# Tuning a nanobody against a SnoaL-like domain

The site on this SnoaL-like domain-containing protein from Nocardioidaceae posed a mixed chemical problem. Leucine, proline and phenylalanine side chains on its helices offered hydrophobic surface, while the neighbouring loops carried charges of both signs. A binder had to cover the first without burying the second unpaired.

Target sequence: MQRTGVTADLEGFDQVYRHHVDRVVDGDLPAVLSDMADGSVPQVFVGVETPRGAVDGFDIRSVSLDGDRAVGECVYTTAGASIGLRSGWSHDGSTWKADRLENFQP

Starting nanobody (VHH), 124 residues: QVKLEESGGGSVQTGGSLRLTCAASGRTSSIDYMGWFRQAPGKEREFVSGISWSTGSTGYADSVKGRFTISRDNAKNTVDLQMNSLKPEDTAIYYCAAIDPRNTYLSDVIWAYWGQGTQVTVSS

Here is the predicted structure of the unmutated complex.
Amino acid sequence: MQRTGVTADLEGFDQVYRHHVDRVVDGDLPAVLSDMADGSVPQVFVGVETPRGAVDGFDIRSVSLDGDRAVGECVYTTAGASIGLRSGWSHDGSTWKADRLENFQP
Amino acid sequence: QVKLEESGGGSVQTGGSLRLTCAASGRTSSIDYMGWFRQAPGKEREFVSGISWSTGSTGYADSVKGRFTISRDNAKNTVDLQMNSLKPEDTAIYYCAAIDPRNTYLSDVIWAYWGQGTQVTVSS
């Protein structure tokens, strides 16, 4: 949750995150990886379970902002299983990039 | 099993170009995504570019956007990385990698197949 500011100070994180989620749902892995900060892949995935195969649905549980940092939480449904993914994002003055990733229990 | 072999590495001056090729062989029908990673001395391996085998969708690290272009040739089972406007910061061992969608284990599971690497050196 949610938090303070109705919209991002630095423009459009809600939209950026939704586009990121759409890319995950579409299985467009190259585009998903383009959302990740330079140098974070593949290390950011260590210890993290990610959706594999067709994604049947998603549920964005939380989007929160604090200055130039943001967190998105989404549950993805694949073949009868659910995977909660929490991603941390930073704004570098030009764009938002994900630099942290962890699972959460949906 | 899938085998990946890189070629096209070498030495070039700043501003130069190189084209890397990754050839896939073996049970290539299981490949969904291929990509390039690089590792500079003393640094961790990092994503450079990737391409979807089926759709041709591409992705790039910000540090290479506009200078590098990834492409595929499904008939030859190859993926190329055209590297233009090379900088000393691009010096690294470049690795081709591929994803086996059947593998769901953690960590390096996303990139299940790796080549041996090819050295790219960009001098001032």

All structures were predicted, and every binding outcome was computed from their interfaces, not measured. Residues are numbered sequentially along each chain, without antibody numbering.

In the starting model, the binder's framework residues F37 and F47 lay against target V41, with F37 also reaching P42 and F47 reaching L33. The three binding loops, CDR1 to CDR3, added contacts around target L29, P30, F45 and R52. Each trial was built on, and compared with, the best design so far.

## Trial 1: I110L

I110L in CDR3 made predicted affinity far lower. The isoleucine had packed against target F45, and with leucine no reliable complex could be modelled. Because the two are isomers, the position of the branch probably mattered.

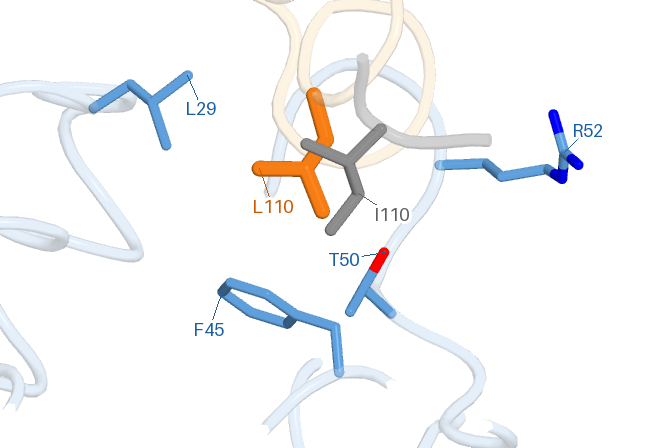
I110L beside target L29, F45, T50 and R52, with the old side chain gray, the new one orange and target residues blue. Throughout, dashed lines are the polar contacts of just the one model drawn; the description keeps to bonds found in a majority of the models.

## Trial 2: S52W and N103E

Predicted affinity was far lower with S52W in CDR2 and N103E in CDR3. Binder S52 had grazed target P30, and the backbone of N103 had hydrogen-bonded to target R52. The variant had no dependable binding geometry. Crowding by tryptophan was plausible, but either substitution could have been responsible.

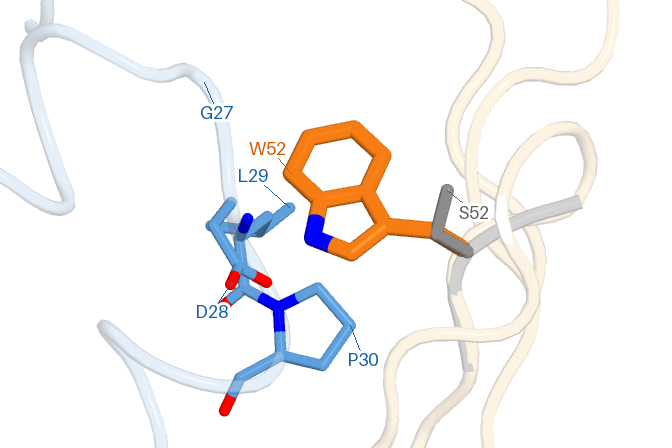
S52W near target G27, D28, L29 and P30.

## Trial 3: Y33H

With Y33H in CDR1, predicted affinity fell sharply. The tyrosine had rested on target L29 and P30 and hydrogen-bonded to the backbone of G27. Histidine left the binder's placement uncertain, perhaps because its polar ring suited that hydrophobic patch poorly.

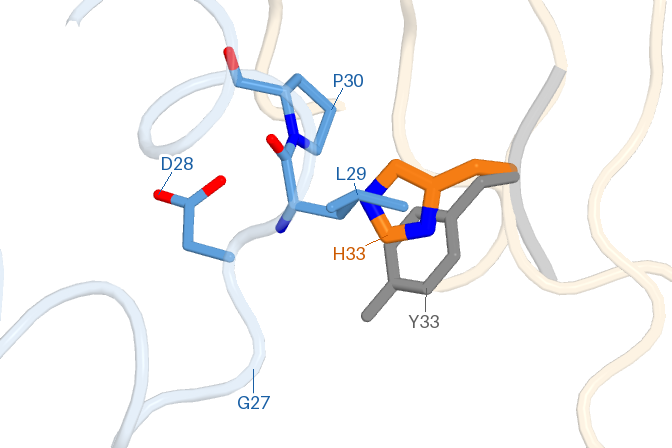
Y33H near target G27, D28, L29 and P30.

## Trial 4: S29F and Y33A

Pairing S29F with Y33A, both in CDR1, gave far lower predicted affinity. Binder S29 had made no consistent contact, whereas Y33 had covered target L29 and P30. No convincing complex emerged. Alanine may have been too small for the patch, though the phenylalanine's effect was not separated.

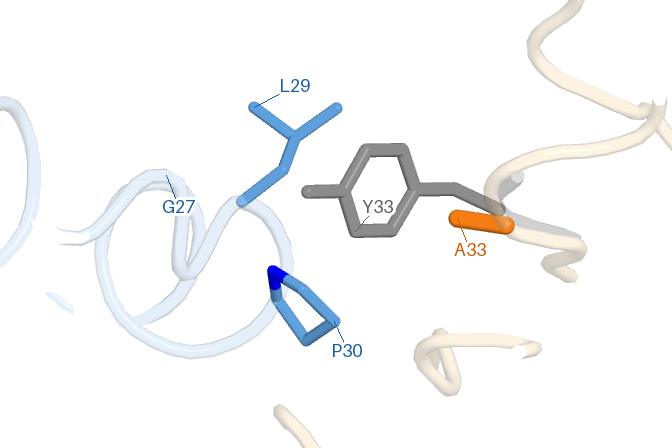
Y33A near target G27, L29 and P30.

## Trial 5: S57V

S57V in CDR2 lowered predicted affinity. The serine had hydrogen-bonded to target D28, and the valine variant could not be placed reliably. Valine has no hydroxyl, so it probably left the carboxylate without a partner.

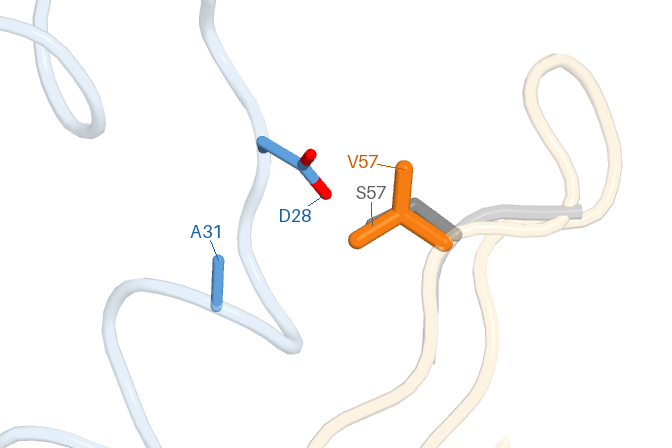
S57V beside target D28 and A31.

## Trial 6: Y33V

Y33V raised predicted affinity and became the best design so far. Valine gave up the hydrogen bond to target G27 but still packed against L29 and P30. Taken with the histidine and alanine variants, this suggested that the patch preferred a compact nonpolar side chain with enough bulk to reach it.

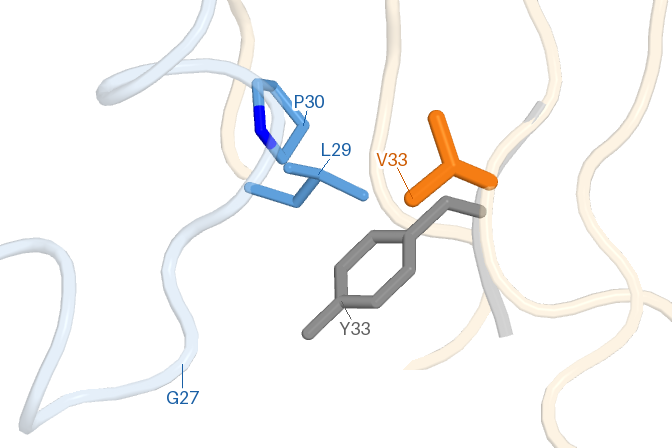
Y33V beside target G27, L29 and P30.

## Trial 7: I51F and D100N

Adding I51F in CDR2 and D100N in CDR3 to the V33 design gave lower predicted affinity. Binder position 51 only brushed target P30 before and after, while position 100 lost its marginal contact with R52.

Elsewhere, binder L106 gained packing against target L29 and F45 and a backbone hydrogen bond to T50. However, binder I99 left L29, and binder E46 lost its hydrogen bond to the target G39 backbone. Removing a negative charge near R52 may have hurt, but neither substitution was tested alone.

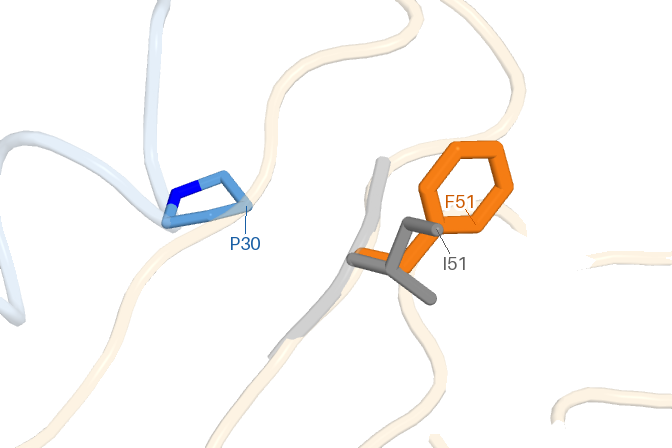
I51F near target P30.

## Trial 8: P101N

Predicted affinity was higher with P101N in CDR3, which was carried forward with V33. Both proline and asparagine made only glancing contact with target R52. The backbone of binder N103 regained its hydrogen bond to R52, while binder E46 lost its bond to target G39. Releasing proline's backbone constraint may have let the loop settle more favorably.

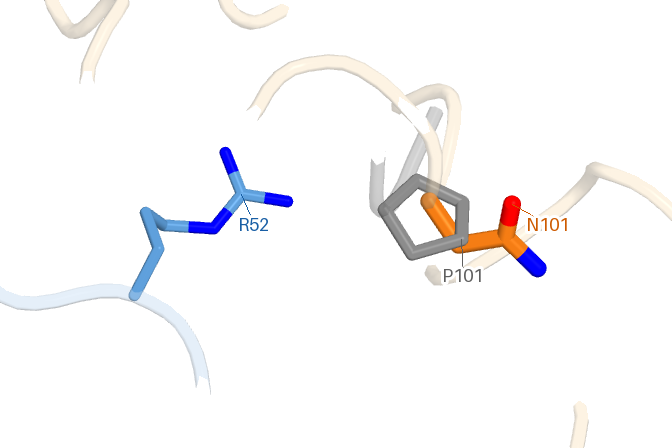
P101N beside target R52.

## Trial 9: S107H

S107H in CDR3 left predicted affinity far lower. The serine had sat at the edge of contact with target F45, V48 and E49, and histidine yielded no trustworthy complex. There may have been too little room for a ring.

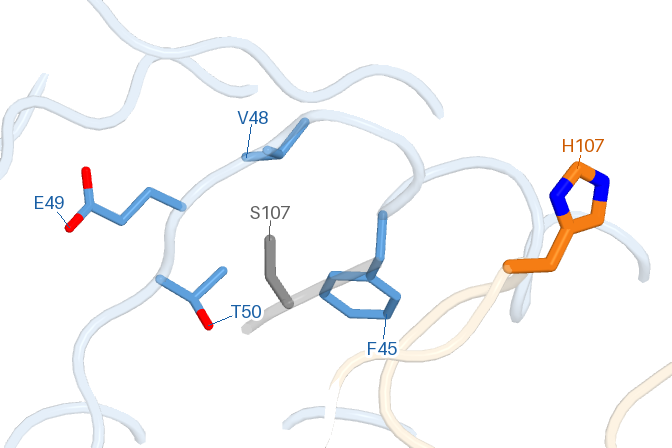
S107H near target F45, V48, E49 and T50.

## Trial 10: V33Y

Restoring tyrosine with V33Y sent predicted affinity far lower. Valine had packed against target L29 and P30, whereas the tyrosine variant had no well-defined position on the target. This variant differed from the start only by P101N, so that substitution's benefit may have depended on V33.

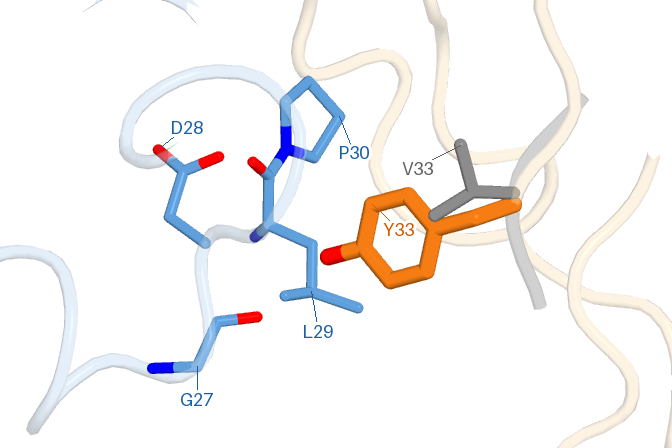
V33Y near target G27, D28, L29 and P30.

## Trial 11: W111F and A112D

W111F and A112D, both in CDR3, together gave higher predicted affinity and joined V33 and N101 in the best design so far. Phenylalanine kept the packing that tryptophan had made against target L33. Alanine had lacked a consistent partner, while aspartate formed a salt bridge with target R52.

Binder E44 also gained packing against target Q43, although binder S52 lost its packing on P30 and binder N103 its bond to R52. The new charge pair was a plausible source of the gain, but the trial did not separate the two substitutions.

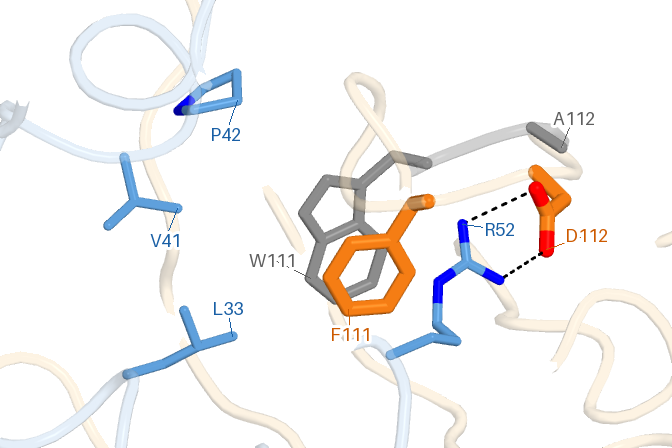
W111F and A112D near target L33, V41, P42 and R52.

## Trial 12: T104L

Predicted affinity dropped with T104L in CDR3. Threonine had just reached target R52, and leucine found no steady partner. Binder E44 lost its hydrogen bond to target Q43, and binder L106 came away from target E49. The larger side chain may have shifted the loop without contributing packing of its own.

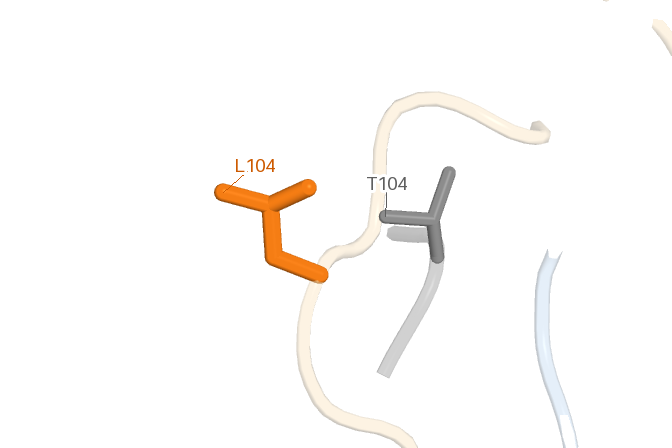
Close-up of T104L, with no target residue near enough to draw.

## Trial 13: S54R

S54R in CDR2 left predicted affinity about the same and was not kept. Neither serine nor arginine made lasting contact with the target, so the added charge apparently had nothing to pair with.

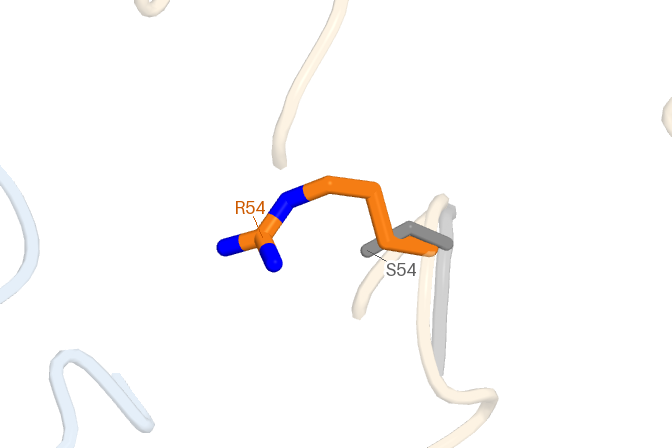
Close-up of S54R, with no target residue near enough to draw.

## Trial 14: G59Y

Far lower predicted affinity followed G59Y in CDR2. The glycine had lightly touched target P30 and S34, and with tyrosine no reliable arrangement was found. The binder's backbone probably ran too close to the target helix to admit a large side chain.

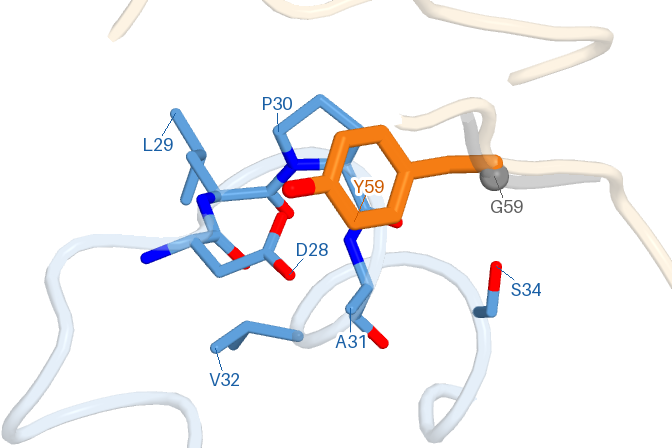
G59Y near target P30, A31 and S34.

## Trial 15: D112W

D112W in CDR3 made predicted affinity far lower. Tryptophan exchanged the salt bridge with target R52 for packing against V41 and P42, and binder W114 also reached P42. Binder E44 lost its hydrogen bond and packing with target Q43. Neither the added hydrophobic contact nor relief of a like-charge approach between binder D62 and target D38 compensated, which supported a role for the aspartate's charge.

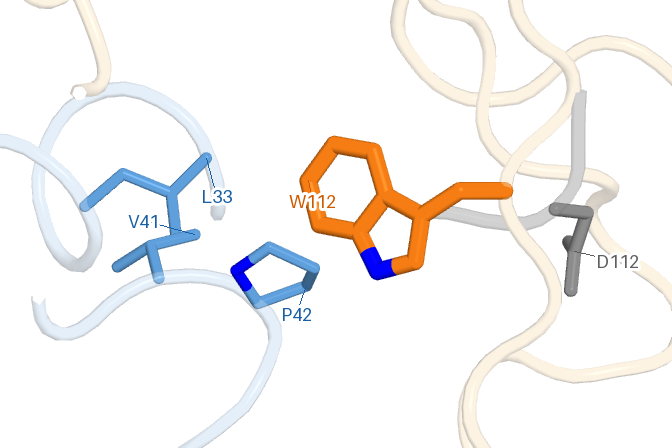
D112W near target L33, V41 and P42.

## Trial 16: Y105D

With Y105D in CDR3, predicted affinity was lower. Tyrosine had skimmed target T50 and R52, while aspartate only skimmed R52 and formed no salt bridge. These faint contacts did not explain the loss, but another acid near R52 brought no automatic benefit.

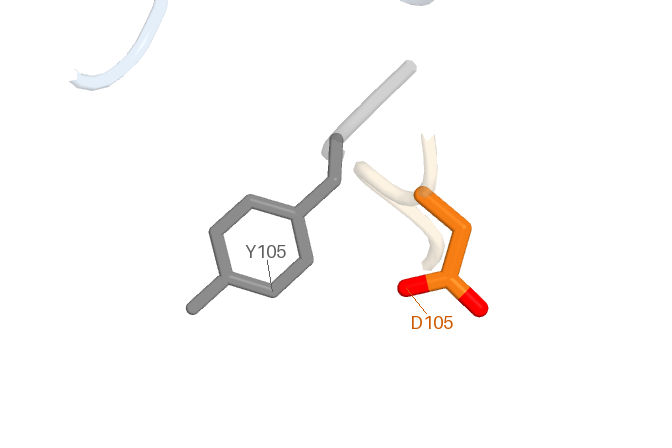
Close-up of Y105D, with no target residue near enough to draw.

## Trial 17: V33Y and F111W

Reverting both V33Y in CDR1 and F111W in CDR3 gave far lower predicted affinity. Valine had packed against target P30 alone, whereas tyrosine covered L29, P30 and L33. Binder position 111 stayed on target L33, but binder I99 lost its contact with L29. The larger rings may have crowded CDR3. This agreed with the earlier preference for valine, although the tryptophan's share remained unknown.

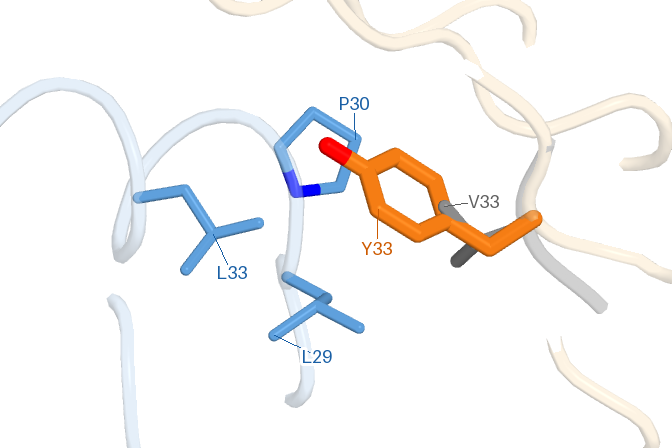
V33Y beside target L29, P30 and L33.

## The resulting design

The best design overall came from trial 11 and carried Y33V, P101N, W111F and A112D. Its predicted affinity was far higher than that of the start, and its interface was modelled with confidence.

Final sequence: QVKLEESGGGSVQTGGSLRLTCAASGRTSSIDVMGWFRQAPGKEREFVSGISWSTGSTGYADSVKGRFTISRDNAKNTVDLQMNSLKPEDTAIYYCAAIDNRNTYLSDVIFDYWGQGTQVTVSS

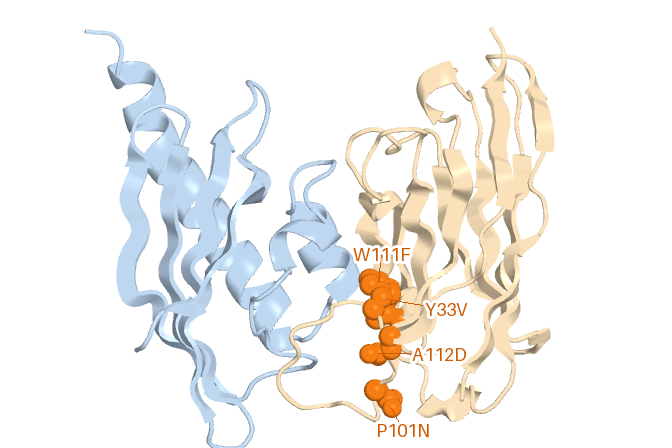
The final complex, with the target pale blue, the binder pale orange and side chains that differ from the start as orange spheres.

## What this target wants from a binder

The predictions favored closely fitted hydrophobic side chains on the target's helices: binder V33 on P30, I99 on L29, I110 on L29 and F45, and F111 on L33. Among polar partners, they favored a hydroxyl at binder 57 for target D28 and an aspartate at 112 for target R52, which also bonded to the backbones of binder D100 and V109. Asparagine was preferred to proline at binder 101, at least alongside V33.

The framework supplied much of the remaining interface, though it was never varied. Its aromatic F37 and F47 covered the target's L33, V41 and P42 patch. Binder E44 hydrogen-bonded to target Q43, Y60 to S34 and S63 to D38, while binder D62 paired with target K97.

The predictions disfavored rings at binder 33, 59 and 107, leucine at 104 or 110, aspartate at 105, and trading the polar partners at 57 and 112 for hydrophobic ones. Overall, they favored compact packing and well-placed charge over added bulk.